# Designing a minibinder against an Actinomycetes nitroreductase

Target nitroreductase sequence: MARRIPRWLARAPIPLYRHGLGRLLGRRLLMLEHRGRRSGLPRYVVLEVADREPGCLFIASGHGQDSQWFRNLRADPHVRVWTGPQRGVPARATVLTGEETRQRLEIYRRRHRRAAAALGRTLDIPELRDTGPLPADVDARLPLVRLDLGEG

Starting binder, the first template: EEEPIVVNVFVYNPKKDDPFLFIEIESPGPEDREVMEAAFDLAKEIAAEAESEEEVVALVREAVEEIGASRETERMILGMALYLFYASEEEER

Predicted starting complex, target first:
Amino acid sequence: MARRIPRWLARAPIPLYRHGLGRLLGRRLLMLEHRGRRSGLPRYVVLEVADREPGCLFIASGHGQDSQWFRNLRADPHVRVWTGPQRGVPARATVLTGEETRQRLEIYRRRHRRAAAALGRTLDIPELRDTGPLPADVDARLPLVRLDLGEG
Amino acid sequence: EEEPIVVNVFVYNPKKDDPFLFIEIESPGPEDREVMEAAFDLAKEIAAEAESEEEVVALVREAVEEIGASRETERMILGMALYLFYASEEEER
Repeated sequence: MARRIPRWLARAPIPLYRHGLGRLLGRRLLMLEHRGRRSGLPRYVVLEVADREPGCLFIASGHGQDSQWFRNLRADPHVRVWTGPQRGVPARATVLTGEETRQRLEIYRRRHRRAAAALGRTLDIPELRDTGPLPADVDARLPLVRLDLGEG
Repeated sequence: EEEPIVVNVFVYNPKKDDPFLFIEIESPGPEDREVMEAAFDLAKEIAAEAESEEEVVALVREAVEEIGASRETERMILGMALYLFYASEEEER
């Protein structure tokens, strides 16, 4: 397939003096390059960054175990990440255990209460709308993945 | 599978302290890395530039018309830009 050369960079809107805000915006999302488990071809997904620590990021599968990107990461954990100033950084994906997932989702729920409530409605996890302990098997419905940057 | 932003993202109330957006925008098939990187960069620039939701929509449409992007690419750019725009409003409050 012939590759189309994009010209939209030359036509992009002139940035205002919001450079600091743009950097913050880039940190709330990431773009993930993953490989189709059958085709071997690159695919892309844009996800919310659920949590961030030095050298690693955490993402959630909003469609549970059925997300194509999630299934692809289980087959091949070597990915690339775009987030904030980082562009196509190699990373290694690790699916968190149920206990690790529960602990991190409790933190997420505390920080983003309304977003967690919306997820709870969407995924039929009513405990995401409460303040009590999350189910031990919450990862079956809302799996979390850690991305270790620089470890392709 | 295509995940339009309205289907997966929009339980949103801009008058609340916490946005309750969950975003997951998956390309419908194999994509060119450079094209996807450029789309992501454009969404970030539009979100940083725009001062209202209406301006986000207008800027996305202008960019898409200029490059002749597909409807799927337009949806991805718009979804990313809207999400980032509302996330920035949350942090400014």

All structures here are computed, so every effect on binding is a prediction rather than a measurement.

## P4G, I23V and K44Q

In the binder, Pro4 makes no lasting contact, strand residue Ile23 grazes target Leu29 and Val46 through Glu48, and helix residue Lys44 lies near target Arg87. With these substitutions, predicted binding improves, giving a new template. Val23 rests against target Leu29, and Gln44 hydrogen-bonds to the backbone of target Gly26. Relief of repulsion from Arg87 may contribute, although no substitution is tested alone.

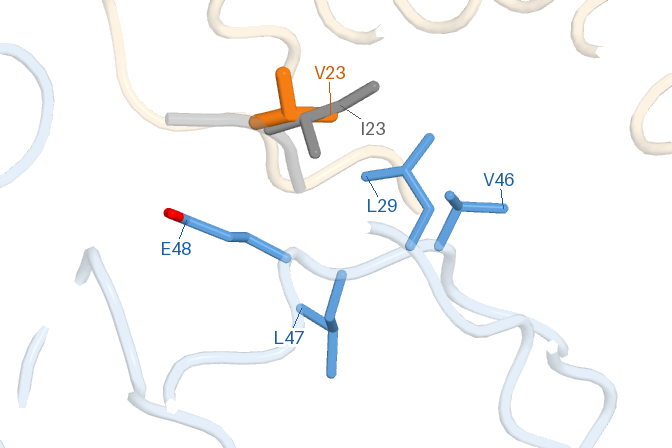
I23V beside target Leu29, Val46, Leu47 and Glu48, with the old side chain gray, the new orange and target residues blue. The close-ups each come from a single predicted structure, whose polar contacts are dashed; the text goes by what most predictions agree on, which may be fewer bonds.

## I25V, E37R and A48V

Binder Ile25 pairs its backbone with target Val46, Glu37 forms a salt bridge with target Arg87, and Ala48 meets target Arg18 and Leu21. This variant is predicted to be a far inferior binder and is discarded. It cannot be placed reliably on the target; repulsion between the new arginine and Arg87 is one possible cause.

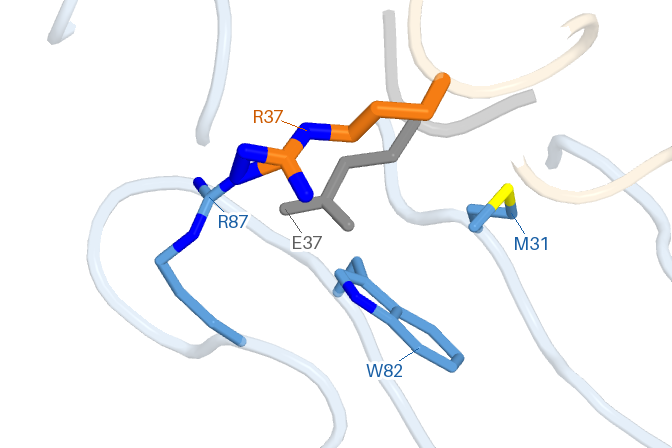
E37R with target Met31, Trp82 and Arg87.

## E31Y, E37W and I67D

Binder Glu31 brushes target Pro42 and Tyr44, Glu37 engages target Trp82 and Arg87, and Ile67 touches target Pro6. With all three replaced, binding is expected to be reduced, so the template stays. Asp67 hydrogen-bonds to the backbone of target Arg7 and Trp8, but the binder shifts. Its positions 37 and 41 both lose salt bridges to Arg87, perhaps outweighing that gain.

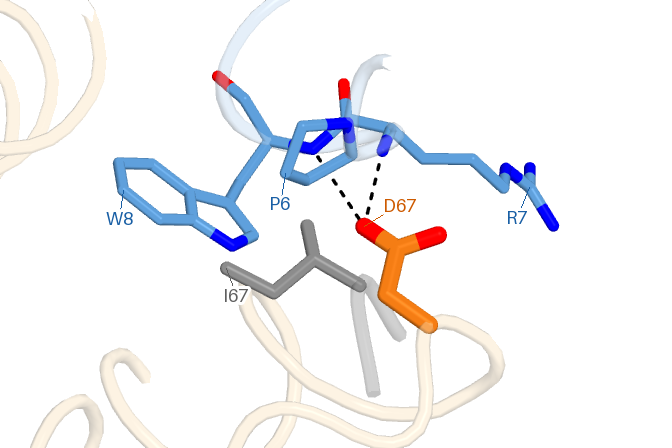
I67D with target Pro6, Arg7 and Trp8.

## I5E, V7R and N13D

Of these binder loop residues, only Ile5 reaches the target, skimming Arg43. Here the substitutions raise predicted binding and are carried forward. No new side chain holds a steady contact. Elsewhere, Glu37 gains a hydrogen bond to target Trp82 and Glu45 meets target Tyr17, but the contacts offer no direct explanation.

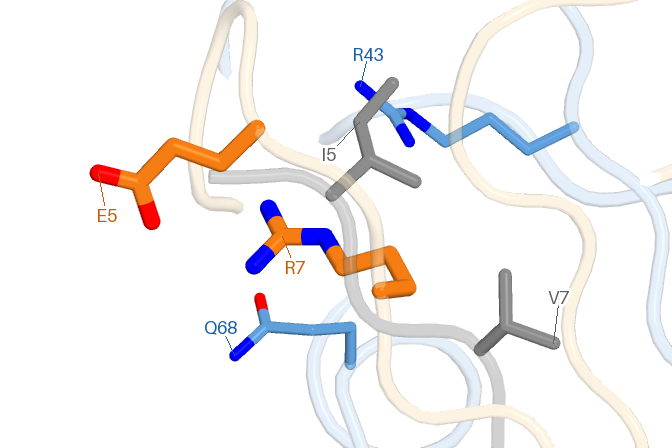
I5E and V7R with target Arg43 and Gln68.

## L21F, E26I and E37D

On the binder's second strand, Leu21 has no stable partner and Glu26 lies against target Val45; helix residue Glu37 bonds to target Trp82. After substitution, modeled binding is essentially unaffected, and the template is retained. Phe21 grazes target Glu48 and Ile26 still meets Val45. Asp37 keeps the hydrogen bond and bridges to target Arg87, suggesting that either acid can serve.

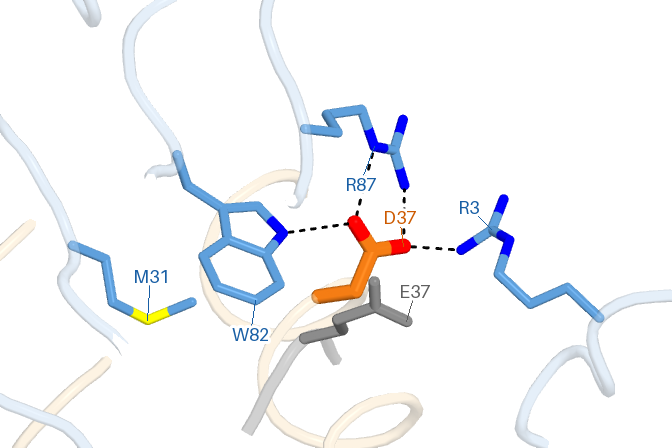
E37D with target Arg3, Met31, Trp82 and Arg87.

## R33A and E45M

In the binder's first helix, Arg33 leans on target Tyr44 and Glu45 on target Tyr17. With alanine and methionine installed, the binder is predicted to be inferior, and neither is kept. Both contacts survive, and Ala33 also reaches target Trp82, so the contacts leave the decline largely unexplained.

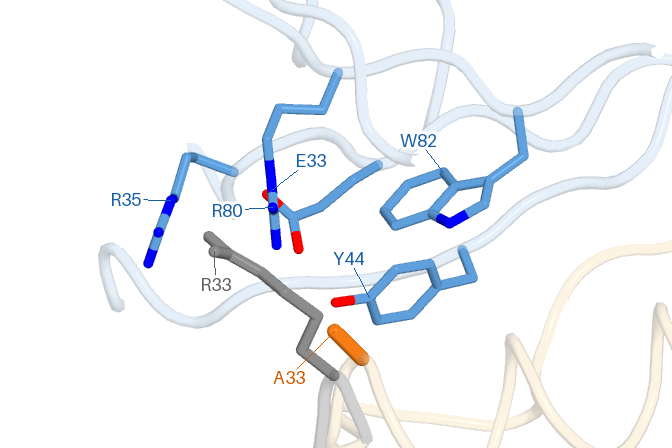
R33A with target Glu33, Tyr44, Arg80 and Trp82.

## F22Y, D32E and I67E

Binder Phe22 lightly touches target Glu48 and Leu119, Asp32 has no regular partner, and Ile67 brushes target Arg4 and Pro6. With these substitutions applied, predicted binding is roughly maintained, leaving the template unchanged. Tyr22 hydrogen-bonds to the backbone of target Gly62, Glu32 skims target Tyr44, and Glu67 bridges to target Arg7. These polar gains may only repay the cost of displacing water.

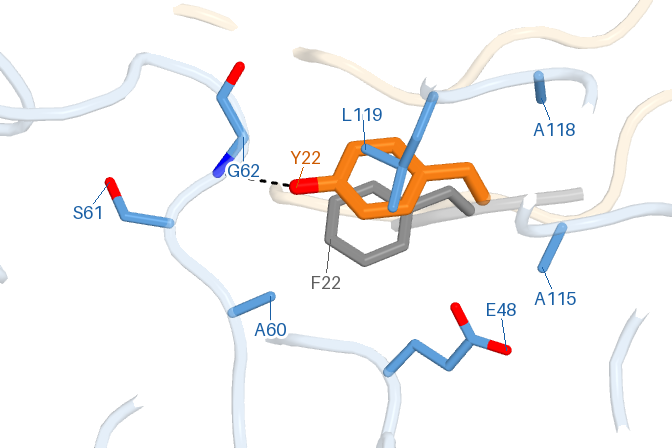
F22Y with target Glu48, Gly62 and Leu119.

## E1D, F20V and V23I

Binder Glu1 just reaches target Arg38, Phe20 lacks a persistent contact, and Val23 grazes target Val46 and Leu47. Here the changes raise computed binding, and the variant becomes the template. Asp1 forms a salt bridge with Arg38, and Val20 meets target Ala118. The restored Ile23 nestles among target Leu29, Val46 and Leu47 and pairs backbones with Glu48. Since its earlier removal also accompanied a gain, any benefit may depend on context.

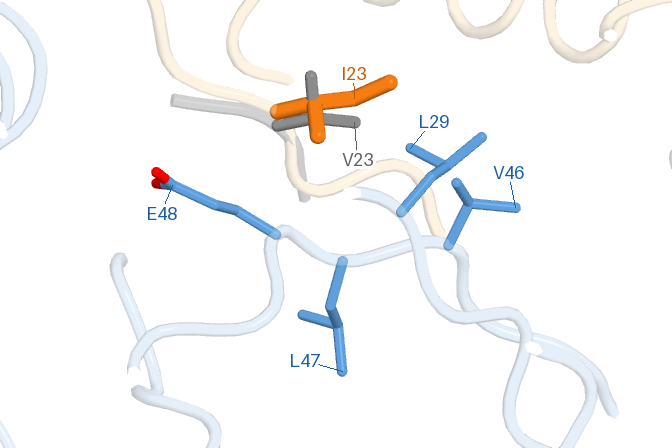
V23I with target Leu29, Val46, Leu47 and Glu48.

## P14E and F22M

Binder loop residue Pro14 holds no steady contact, while Phe22 rests on target Leu119. With this pair replaced, predicted binding suffers, and the template stands. Glu14 finds no partner, whereas Met22 touches target Gly62, Ala118, Leu119 and Thr122. Its wider reach may not offset the hydrogen bonds lost from binder Glu2 and Glu26, or the loss of proline's rigidity.

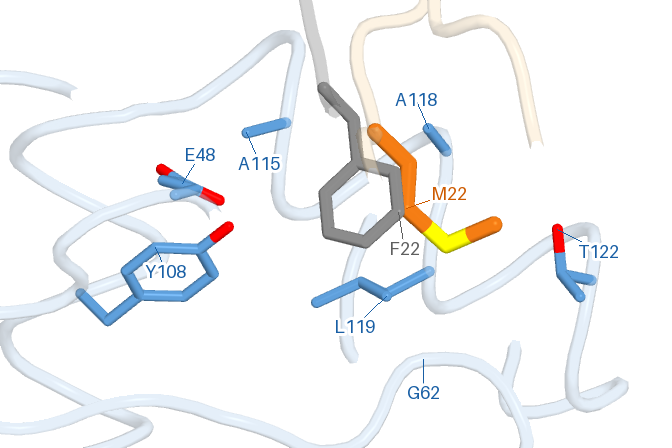
F22M with target Gly62, Ala118, Leu119 and Thr122.

## V9T and F22R

Binder strand residues Val9 and Phe22 lie against target His63 and Leu119, respectively. With both substitutions installed, the binder is predicted to be superior and becomes the template. Thr9 hydrogen-bonds to His63, while Arg22 keeps the Leu119 contact and adds a salt bridge to target Glu48. Each supplies a complementary polar group, so either or both could account for the gain.

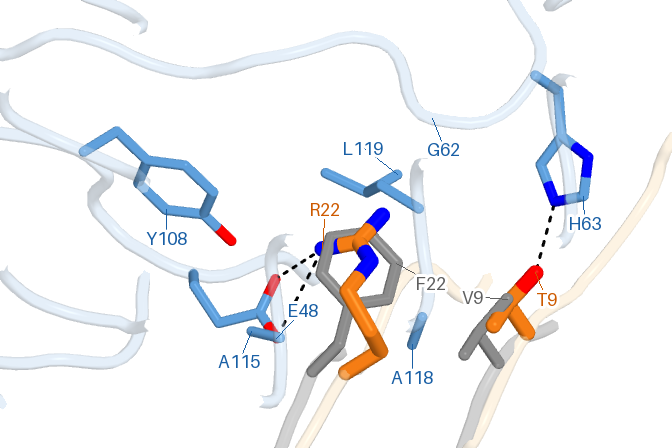
F22R and V9T with target Glu48, His63 and Leu119.

## E26F, P30G and L59M

Binder Glu26 hydrogen-bonds to the backbone of target Gln68 and Trp69, Pro30 sits against target Leu41, and Leu59 brushes the target's N-terminal segment. With these substitutions applied, binding is expected to be greatly reduced, and they are dropped. Phe26 touches target Val45 and Trp69 but cannot make those bonds, Gly30 leaves Leu41, and Met59 has no lasting contact. The binder shifts, plausibly through lost polar anchoring and a looser loop.

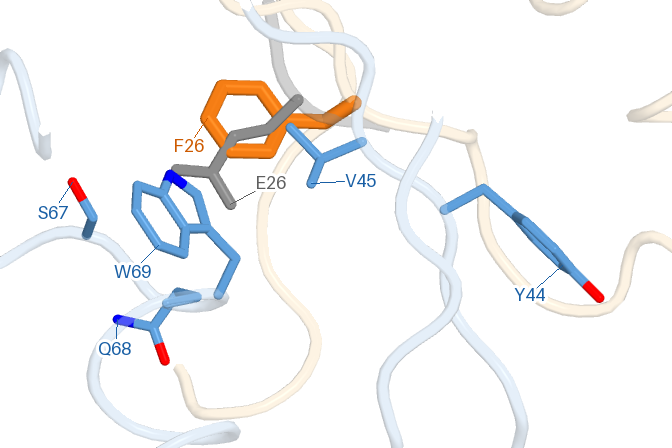
E26F with target Val45, Gln68 and Trp69.

## R22P, M36E and M80T

Binder Arg22 bridges to target Glu48, Met36 covers target Met31 and Tyr44, and Met80 covers target Leu29 and Val46. Here the substitutions sharply lower predicted binding and are rejected. No dependable bound arrangement emerges. Proline may disrupt the strand, and the two polar replacements probably suit this hydrophobic surface poorly.

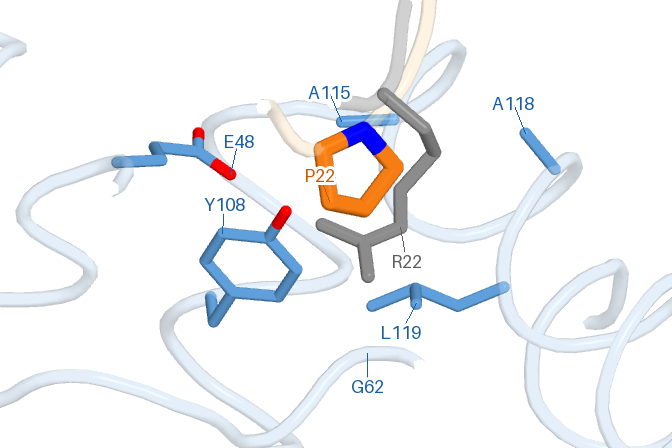
R22P with target Glu48, Gly62 and Leu119.

## E24I and E51D

Binder strand residue Glu24 hydrogen-bonds to target Trp69 and the Gly62 backbone, while loop residue Glu51 has no stable contact. After substitution, modeled binding suffers greatly, so the template remains. Ile24 meets target Leu47 in a shifted complex, and Asp51 stays unengaged. The likelier cause is isoleucine's inability to supply Glu24's hydrogen bonds.

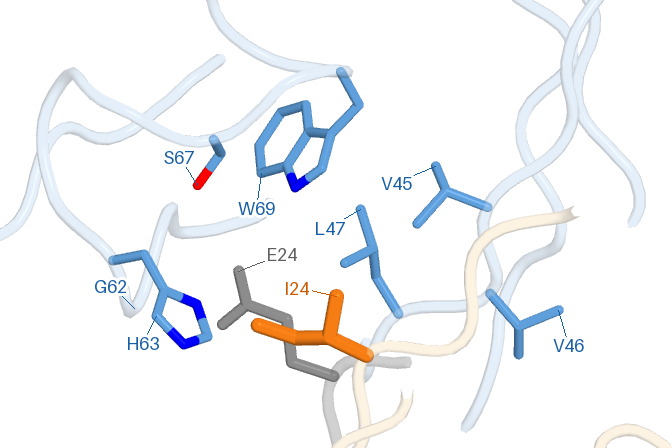
E24I with target Leu47, Gly62, His63 and Trp69.

## N8R, R33E and Q44K

Binder Asn8 and Gln44 graze target His63 and Gly22, respectively; binder Arg33 bridges to target Glu33 beside target Arg35 and Arg80. The variant is predicted to be far inferior and is set aside. Arg8 finds no partner. The new glutamate bridges to Arg80 but faces the target's Glu33, and Lys44 again approaches target Arg87. These like-charge pairings may share responsibility.

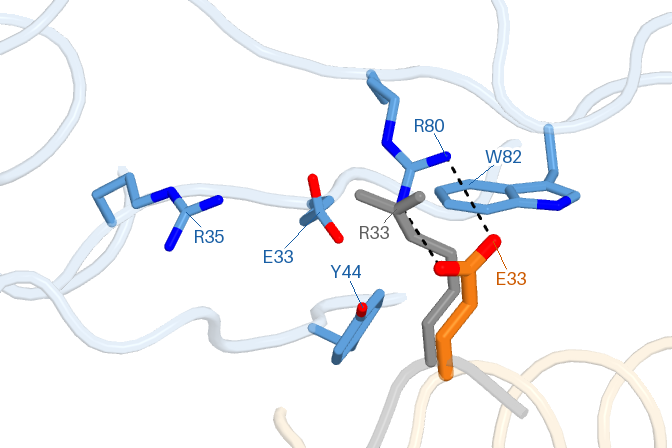
R33E with target Glu33, Arg35, Arg80 and Trp82.

## F40L, I46M and E62A

On the binder's helices, Phe40 lies against target Met31 and Trp82, Ile46 touches target Trp8, and Glu62 skims the target's N-terminal segment. With all three replaced, computed binding is greatly reduced, and the template is kept. The binder shifts, Leu40 scarcely reaches Met31, and neither Met46 nor Ala62 holds a contact. Lost hydrophobic packing is a likely reason.

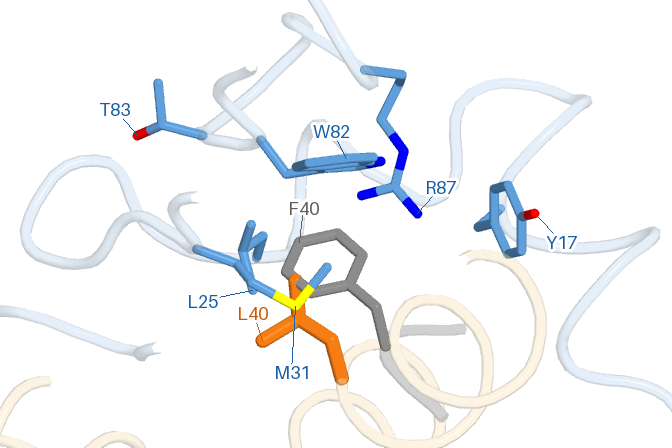
F40L with target Met31 and Trp82.

## The resulting design

The best design overall arises from the V9T and F22R variant and is predicted to bind far better than the starting binder. It carries E1D, P4G, I5E, V7R, V9T, N13D, F20V, F22R and K44Q.

Final sequence: DEEGEVRNTFVYDPKKDDPVLRIEIESPGPEDREVMEAAFDLAQEIAAEAESEEEVVALVREAVEEIGASRETERMILGMALYLFYASEEEER

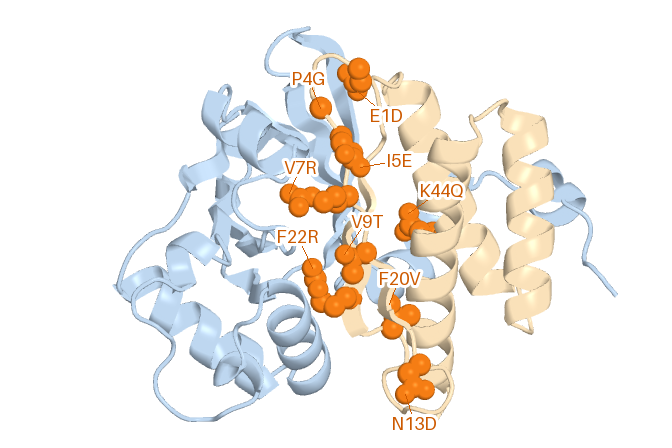
The final complex, with the target pale blue, the binder pale orange and side chains that differ from the start as orange spheres.

The predictions favor a binder strand paired with the target backbone from Tyr44 to Glu48. Along it, they favor arginine at binder position 22 for target Glu48, a branched hydrophobic residue at 23, and hydrogen-bonding glutamate at 24. Glutamate also appears useful at 26 once it reaches the backbone of target Gln68 and Trp69. Nearby, Thr9 offers target His63 a hydroxyl, and the binder's acidic N-terminus complements target arginines.

On the helices, the favored design lays hydrophobic Met36, Phe40 and Met80 across target Leu29, Met31, Tyr44, Val46 and Trp82, with arginine at binder position 33, an acid at 37 and neutral glutamine at 44. Because substitutions come in groups, these preferences remain inferences. The predictions argue against positive charge near target Arg87, negative charge facing target Glu33, proline in the paired strand, a nonpolar residue at binder position 24, and smaller or polar side chains over the hydrophobic patch.